# Reading a minibinder interface with a DNA glycosylase

The target, a G/U mismatch-specific DNA glycosylase from the Terrabacteria group: MAIDLLRPDLKFLFCGYNPSLRSGATGCHYAHPGNRFWRVLHAAGITERLYKPEEDEALLEEGIGFTNLCSRPTRRADELTREEILAGSDALRATLERLKPQAVAYTGIGVYKWFRRTSKVGWDVQTEPAVVGVVDVVVPSPSGLNRMVFDELVEHYRVLAPFVR

The starting binder, 74 residues long: MTEEEKEAAKRMAENLVKIAEYYAEKSKNSPKKKKEMLKYGKGFKNLFEARQKKVDLSEAIKILEKLIKDVEKQ

Modelled complex:
Amino acid sequence: MAIDLLRPDLKFLFCGYNPSLRSGATGCHYAHPGNRFWRVLHAAGITERLYKPEEDEALLEEGIGFTNLCSRPTRRADELTREEILAGSDALRATLERLKPQAVAYTGIGVYKWFRRTSKVGWDVQTEPAVVGVVDVVVPSPSGLNRMVFDELVEHYRVLAPFVR
Amino acid sequence: MTEEEKEAAKRMAENLVKIAEYYAEKSKNSPKKKKEMLKYGKGFKNLFEARQKKVDLSEAIKILEKLIKDVEKQ
Repeated sequence: MAIDLLRPDLKFLFCGYNPSLRSGATGCHYAHPGNRFWRVLHAAGITERLYKPEEDEALLEEGIGFTNLCSRPTRRADELTREEILAGSDALRATLERLKPQAVAYTGIGVYKWFRRTSKVGWDVQTEPAVVGVVDVVVPSPSGLNRMVFDELVEHYRVLAPFVR
Repeated sequence: MTEEEKEAAKRMAENLVKIAEYYAEKSKNSPKKKKEMLKYGKGFKNLFEARQKKVDLSEAIKILEKLIKDVEKQ
């Protein structure tokens, strides 16, 4: 897996489910060529230019971090055990309590459902925070397997723009 | 709540107000954004009111109430 990119005083933190095999092999977040993450960040106005996956560390210096619910790379997320997911959720909560980013953007409803242990999750800003002081935002998966139209995907990520501007 | 937790809650409230302000601005040109702003603004207000007994969020609540009222009158 790409190493978590964390620091104090984050503007926001992207949290995926777990790394792809490509991200595990390259050490870069959202590294699969079909993944729309980097294009979406640029189109949403979160980054001033199109970043490459190899530039994810540069975003940390700008206050944008990266983590995952689970650290083990897999071909499919359904390969993760319930034990791994529960342990990852506990670790993520501890990380959020320690670092208190202004917001967390969970890159898929499934990530947030597991983290909160609930079946009822909507898009965008959540009114019930997991950790006091941290805004929770649920955005669609940027994976190329997600059939959401690009402009709709971008619109969901635009809710994060106030934190960078 | 500890003092650290109270400060974290105030910081969270300030950040949610920023999001509400963003939606309020976009609502001027979009009925969809108006609906979203009213949904989020009222939800944030409820969140703040639920915590008011533990931490003073009255300034954030006041700002949200004004934003909601202004958007409703558009």

The site combines target loops around Lys100 and from Trp123 to Val134, the strand residue Val135, and a helical stretch from Glu155 to Phe163. Every target residue discussed is numbered 100 or above, and lower numbers belong to the binder.

Binder helix 1 lays Met12, Leu16, Ile19 and Tyr22 across a largely nonpolar surface. Helix 2 sets Tyr40, Phe44 and Leu47 along the longer target loop, while Lys33 forms a salt bridge with target Glu155. All structures and binding outcomes here are computed, and none has been measured.

## The contact faces of the two helices

Round 1 tries Leu16→Gln + Gly43→Ala, and the pair is strongly disfavored by the calculation. In the starting design, Leu16 on helix 1 rests against target Val135, and Gly43 on helix 2 grazes Thr127. The variant cannot be placed reliably. A polar amide may suit a valine surface poorly, but this round alone cannot separate the edits.

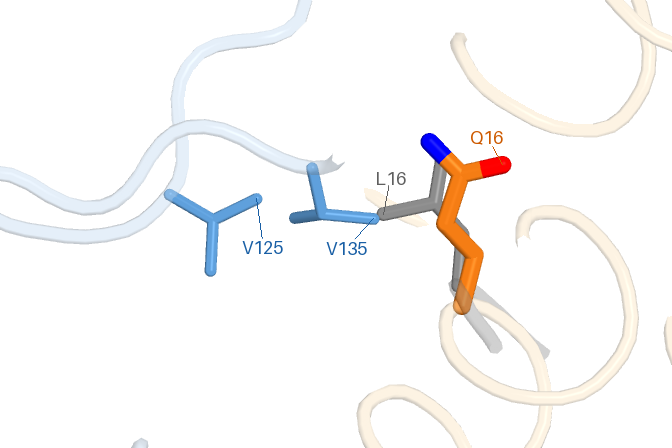
Leu16→Gln beside target Val125 and Val135, with the old side chain gray, the new one orange and target residues blue. Dashes in these pictures mark polar contacts in a single prediction; the description keeps to bonds found in a majority of the models.

In round 2, Asn15→Thr + Lys33→Arg ranks lower than the start. On helix 1, threonine keeps the contact with target Phe163 but exchanges Gln102 for Val135. Arginine preserves the salt bridge to Glu155. Elsewhere, binder Tyr40 loses its hydrogen bond to Asp124, a possible cost that could stem from either edit.

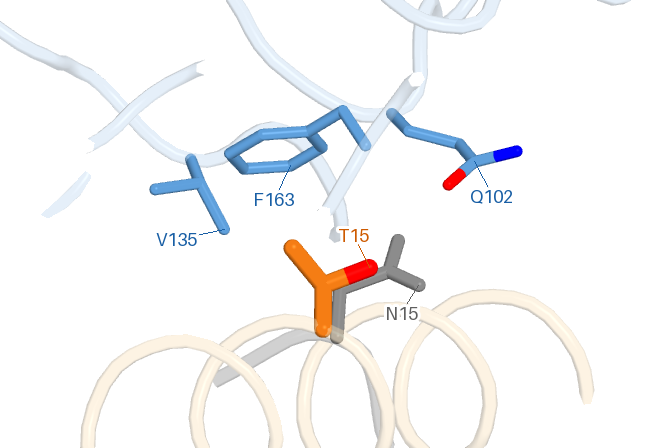
Asn15→Thr with target Gln102, Val135 and Phe163.

Round 3 makes Gly43→Ala + Phe44→Leu, and the modelled interaction gets much weaker. The Phe44 ring originally covers target Val125 and Thr127. Leucine is smaller and lacks that flat face, so it may cover them less well, although there is no dependable pose in which to check.

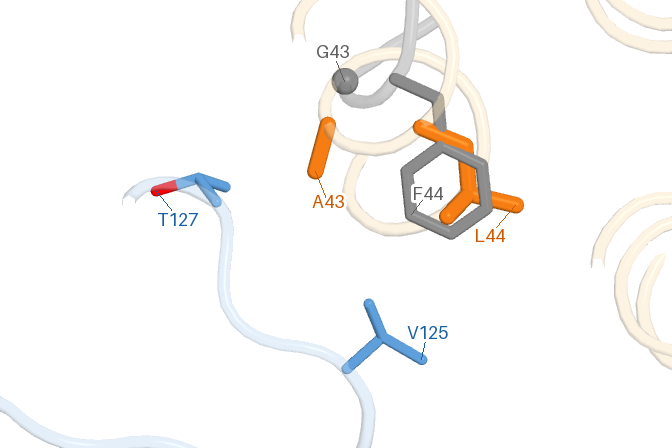
Gly43→Ala + Phe44→Leu near target Val125 and Thr127.

Round 4, Met1→Ser + Tyr22→Lys, is predicted to be strongly deleterious. The terminal Met1 only brushes target Val132, whereas Tyr22 lies against Pro162. Aromatic rings pair well with proline, making the lost ring the likelier cause. The edits are not separated, however, and the variant's placement is uncertain.

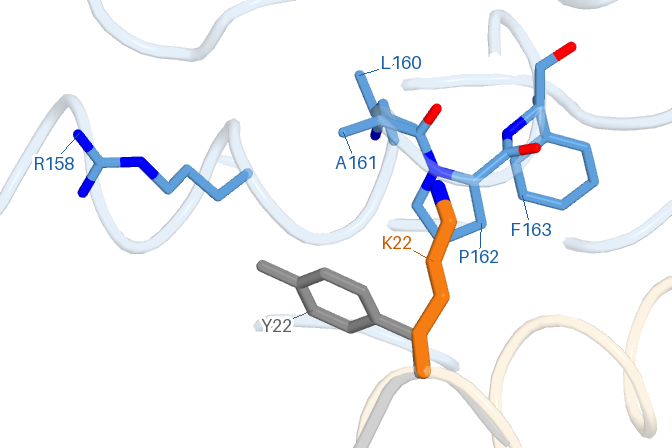
Tyr22→Lys, laid onto the earlier design's pose, near target Arg158, Ala161, Pro162 and Phe163.

Round 5 tests Gly43→Ala alone, which is predicted to be neutral. The added methyl group meets target Thr127, and binder Glu36 no longer sits close to the similarly charged Asp124, yet no net gain follows. This points to Leu16→Gln and Phe44→Leu as the main liabilities in rounds 1 and 3.

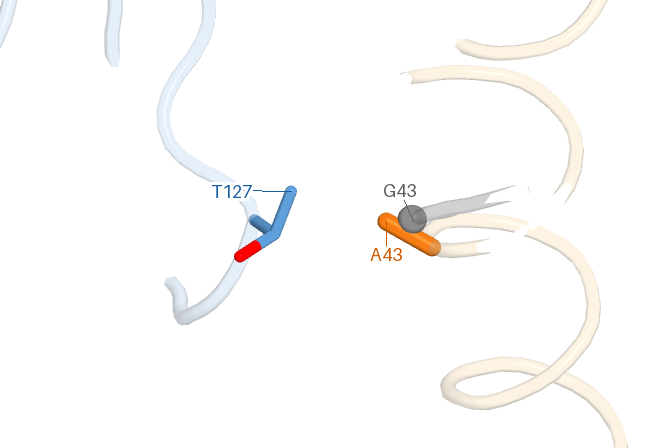
Gly43→Ala beside target Thr127.

With Arg11→Glu + Tyr40→Leu, round 6 ranks far lower. One edit reverses a helix 1 charge at the fringe of target Lys100, and the other removes the tyrosine that hydrogen-bonds to Asp124. No trustworthy pose emerges to show which matters more. The start remains the best design so far.

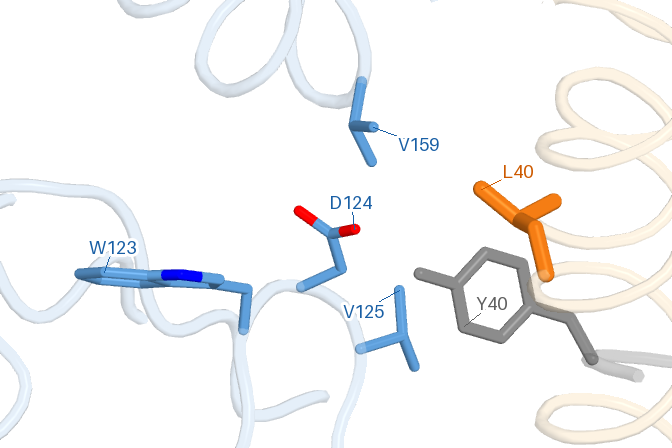
Tyr40→Leu among target Trp123, Asp124, Val125 and Val159.

## Helix 1 between the target's loop and helix

Round 7 makes Ile19→Val, and the modelled interaction gets weaker. Isoleucine reaches target Val125, Val159 and Phe163, while valine, a carbon shorter, meets Pro162 and Phe163 in a shifted pose. Binder Met12 trades Val134 for Val135, and Phe44 loses Thr127. The cost may come from this wider rearrangement.

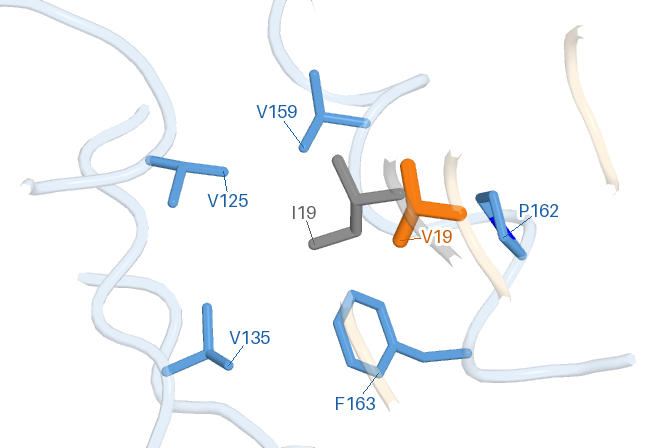
Ile19→Val with target Val125, Val159, Pro162 and Phe163.

Round 8 tries Met12→Glu + Ile19→Val, and the pair is strongly favored by the calculation. Methionine simply rests against target Pro129, Gly133 and Val134. Glutamate still lies against Pro129 and Gly133 but adds a hydrogen bond to the Gly133 backbone. Loops often leave backbone NH groups available, and a carboxylate is a good acceptor for them.

Val19 now touches target Val125 and Phe163. Binder Tyr22 gains Val159 and Arg51 gains Val132, although Tyr40 gives up its bond to Asp124. Comparison with round 7 credits the gain to Glu12, without showing whether valine helps alongside it. Both edits are carried forward in the best design so far.

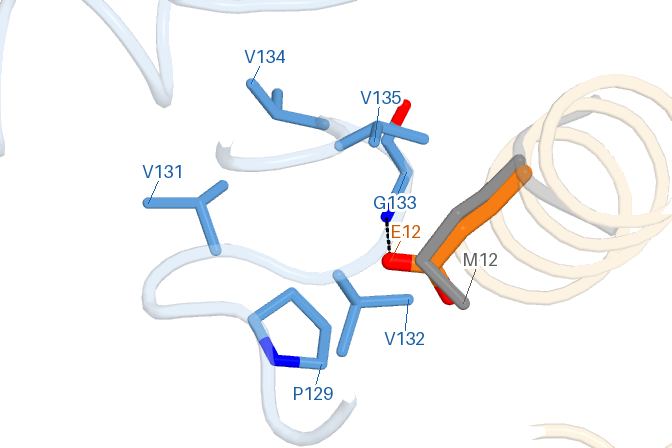
Met12→Glu beside target Pro129, Gly133, Val134 and their neighbors.

In round 9, Tyr22→Trp is predicted to be beneficial. Tyrosine by now contacts Arg158, Val159 and Pro162 on the target helix, and the larger indole extends this patch to Ala161. Binder Glu12 also gains a hydrogen bond to the Val134 backbone, while Asn15 loses one to Gln102. Broader coverage of the helix and a firmer hold on the loop plausibly explain the gain. Trp22 joins Glu12 and Val19 in the best design so far.

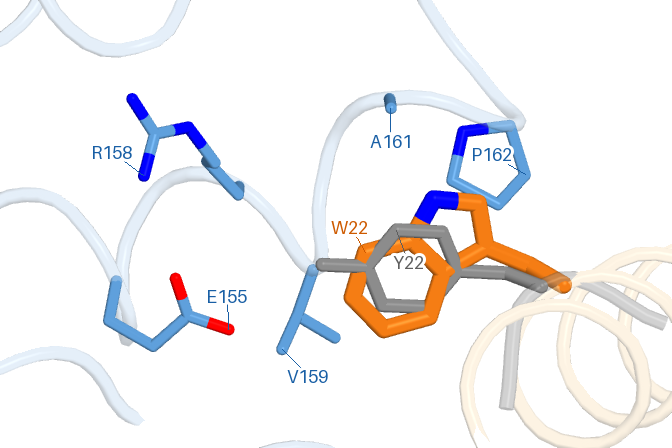
Tyr22→Trp against target Arg158, Val159, Ala161 and Pro162.

## Around the target loop from Trp123 to Val134

Round 10 introduces Glu12→Asn + Leu16→Phe and ranks far lower. The edits replace the carboxylate bonded to target Gly133 and Val134 and enlarge the side chain over Val135. Either could disturb the fit, and the calculation finds no convincing placement.

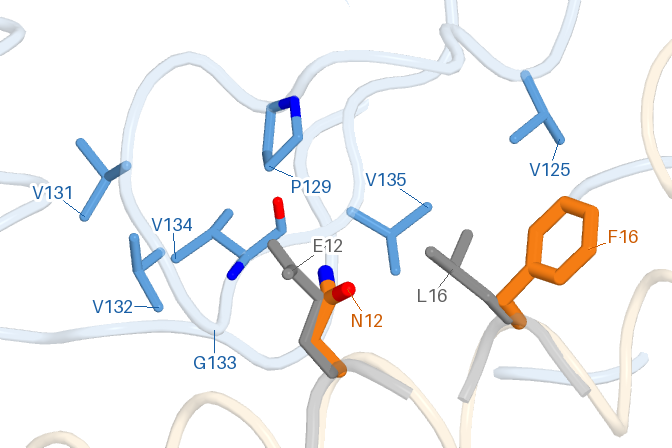
Glu12→Asn + Leu16→Phe near target Val125, Pro129, Gly133, Val134 and Val135.

Round 11, Glu12→Asn + Gly43→Ala, is strongly disfavored by the calculation. Asn12 only skims the target loop and makes none of glutamate's backbone hydrogen bonds, while Ala43 hardly reaches Thr127. Binder Ala8 loses Lys100, and Arg11 loses its bond to Gly133, suggesting that this end of helix 1 loosens.

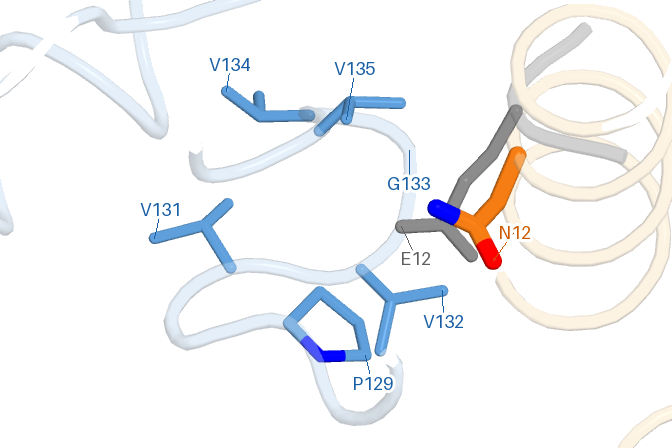
Glu12→Asn with target Pro129 and Val131 through Val135.

For Arg11→Lys + Tyr40→Phe in round 12, the modelled interaction stays about the same. In the best design so far, Arg11 hydrogen-bonds to the backbone of target Lys100 and Gly133, whereas lysine merely brushes Gln102. Phe40 cannot make tyrosine's bond to the Trp123 backbone, but it keeps Val125 and also contacts Asp124. The ring seems to matter more than its hydroxyl. Neither edit is kept.

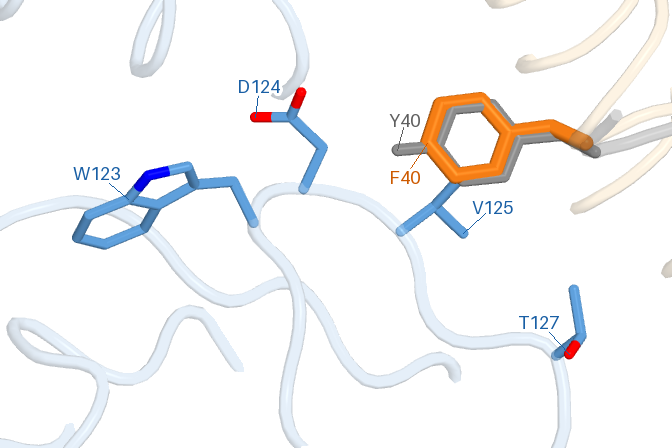
Tyr40→Phe beside target Trp123, Asp124, Val125 and Thr127.

Round 13 combines Arg11→Lys + Glu12→Asn, which is predicted to be highly deleterious. Both original side chains hydrogen-bond to the target backbone at Gly133, and without them no reliable pose is found. Since lysine is tolerated in round 12, suspicion falls on asparagine.

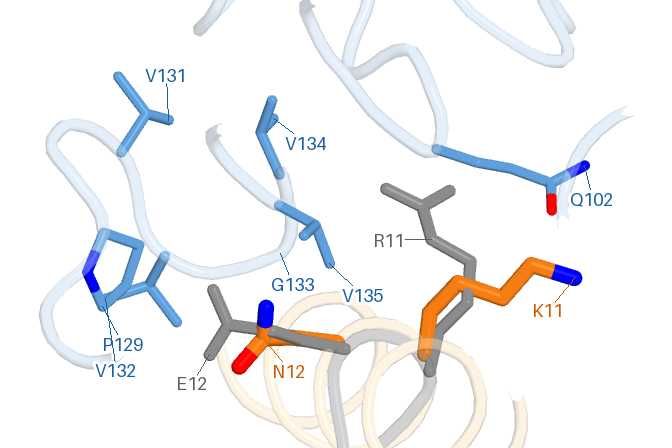
Arg11→Lys + Glu12→Asn near target Gln102, Pro129, Gly133 and Val134.

Round 14 isolates Arg11→Lys, and the design ranks about level with the best so far. Lysine makes no lasting target contact, and binder Glu12 loses its bond to Val134. Arginine's backbone bonds therefore appear dispensable: a hydrogen bond visible in a model need not contribute much.

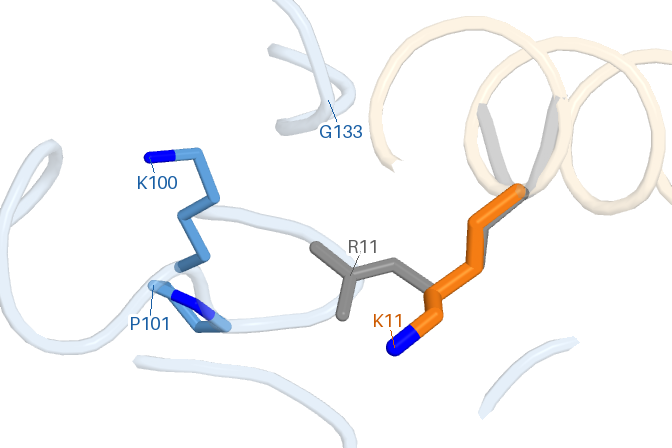
Arg11→Lys with target Lys100, Pro101 and Gly133.

Round 15 applies Gly43→Ala to the best design so far, and it ranks lower. The methyl group again meets target Thr127, while binder Glu12 loses its Val134 bond. That bond also disappears in the neutral round 14, so the contacts do not fully explain the result. An edit predicted to be neutral in one sequence, as in round 5, can carry a cost in another.

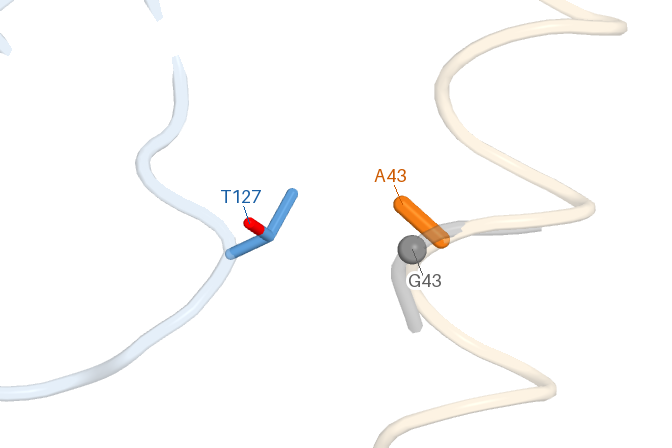
Gly43→Ala next to target Thr127.

## Side chains around target Pro129

Round 16 makes Leu16→Phe + Lys18→Leu, and the modelled interaction gets far weaker. Phenylalanine keeps target Val135 and adds Val125 and Pro129, while position 18 on helix 1 stays at the margin of Pro162. Binder Arg11 loses its backbone bonds, a loss tolerated earlier. The ring may be too bulky, or losing Lys18 may matter, but the contacts do not settle the cause.

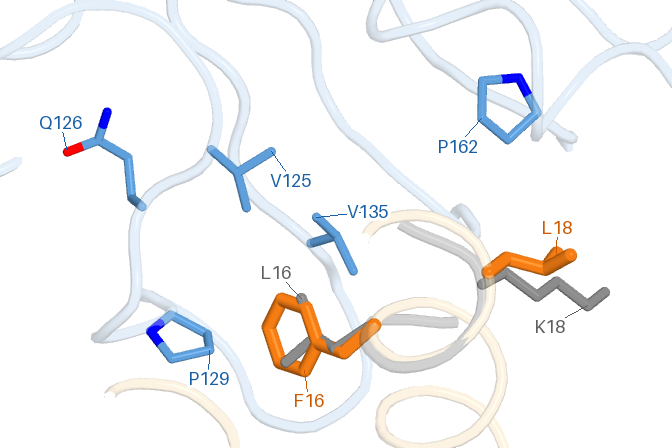
Leu16→Phe + Lys18→Leu with target Val125, Pro129, Val135 and Pro162.

In round 17, Glu12→Asn alone is predicted to be strongly deleterious. The variant has no dependable pose. Asparagine is shorter and uncharged, so it probably cannot reproduce glutamate's hold on the backbone of target Gly133 and Val134. This edit could suffice to explain rounds 10, 11 and 13, so those rounds say little about its partners.

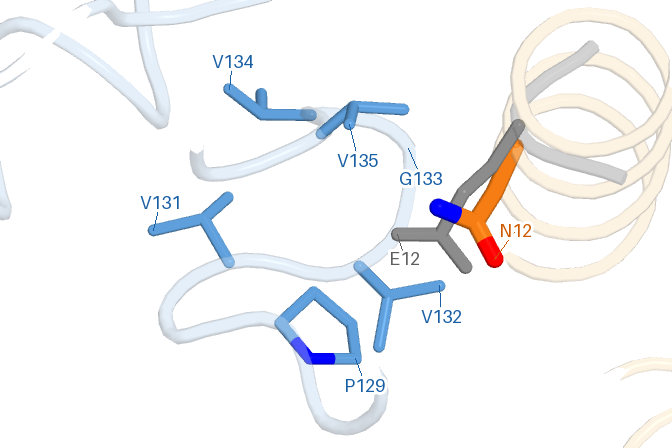
Glu12→Asn beside target Pro129, Gly133, Val134 and Val135.

Round 18, Glu12→Asn + Gln74→Leu, ranks much lower. Asn12 touches target Gly133 without hydrogen-bonding to it, and binder Leu47 loses Pro129. Position 74, at the binder's C terminus, has no persistent target contact as either residue, so asparagine is again the likely cause.

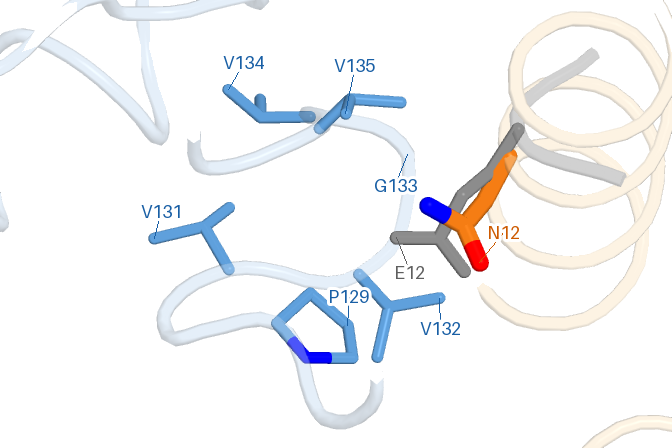
Glu12→Asn near target Pro129, Val132, Gly133 and Val134.

Round 19 tries Leu47→Glu, an edit heavily disfavored by the calculation. Leucine on helix 2 sits against target Pro129, whereas glutamate only grazes Thr127 and Glu128. Binder Arg51 loses Val132, and Glu12 loses its Val134 bond. The likely cost is exchanging a nonpolar contact for a negative charge near an acidic target residue.

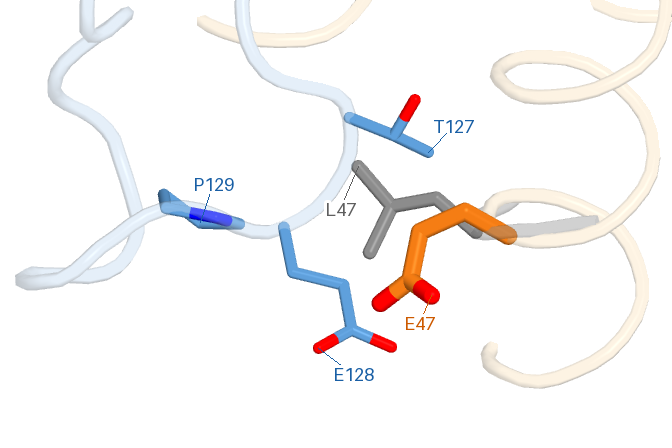
Leu47→Glu with target Thr127, Glu128 and Pro129.

## The whole interface

The best design overall comes from round 9. It carries Met12→Glu + Ile19→Val + Tyr22→Trp, ranks far higher than the start and has a confidently predicted interface.

Its sequence: MTEEEKEAAKREAENLVKVAEWYAEKSKNSPKKKKEMLKYGKGFKNLFEARQKKVDLSEAIKILEKLIKDVEKQ

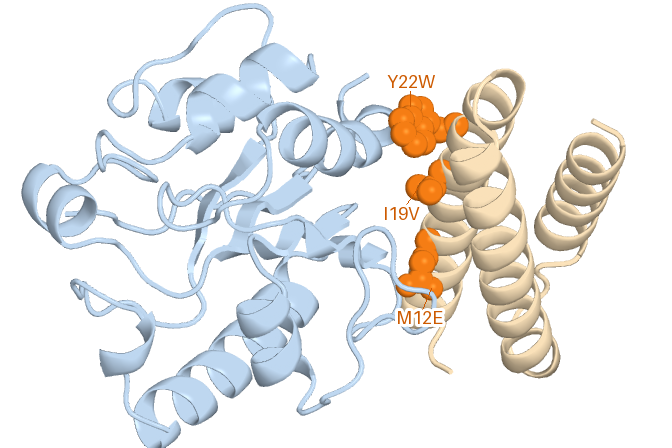
The final complex, with the target pale blue, the binder pale orange and the side chains from Met12→Glu + Ile19→Val + Tyr22→Trp as orange spheres.

The predictions favor a largely nonpolar binder face with a well-placed polar anchor. That anchor is glutamate at position 12, reaching the target backbone at Gly133 and Val134. At position 22 they favor a broad aromatic side chain over the target helix, with tryptophan ahead of tyrosine. At position 47 they favor nonpolar leucine against Pro129.

With less direct evidence, they favor leucine at 16 over target Val135, phenylalanine at 44 over Val125 and Thr127, and an aromatic ring at 40. Valine serves at 19 alongside Glu12, though it ranks below isoleucine alongside Met12. Position 11 accepts arginine or lysine, and glycine is the safer choice at 43.

The clearest things to avoid are asparagine at 12 and glutamate at 47. Glutamine or phenylalanine at 16, lysine at 22, and leucine at 40 or 44 are also suspect, although each appears only in paired edits. In these models, glutamate suits the position facing the loop backbone but not the one facing the proline ring, so each side chain should be matched to the particular patch of target it meets.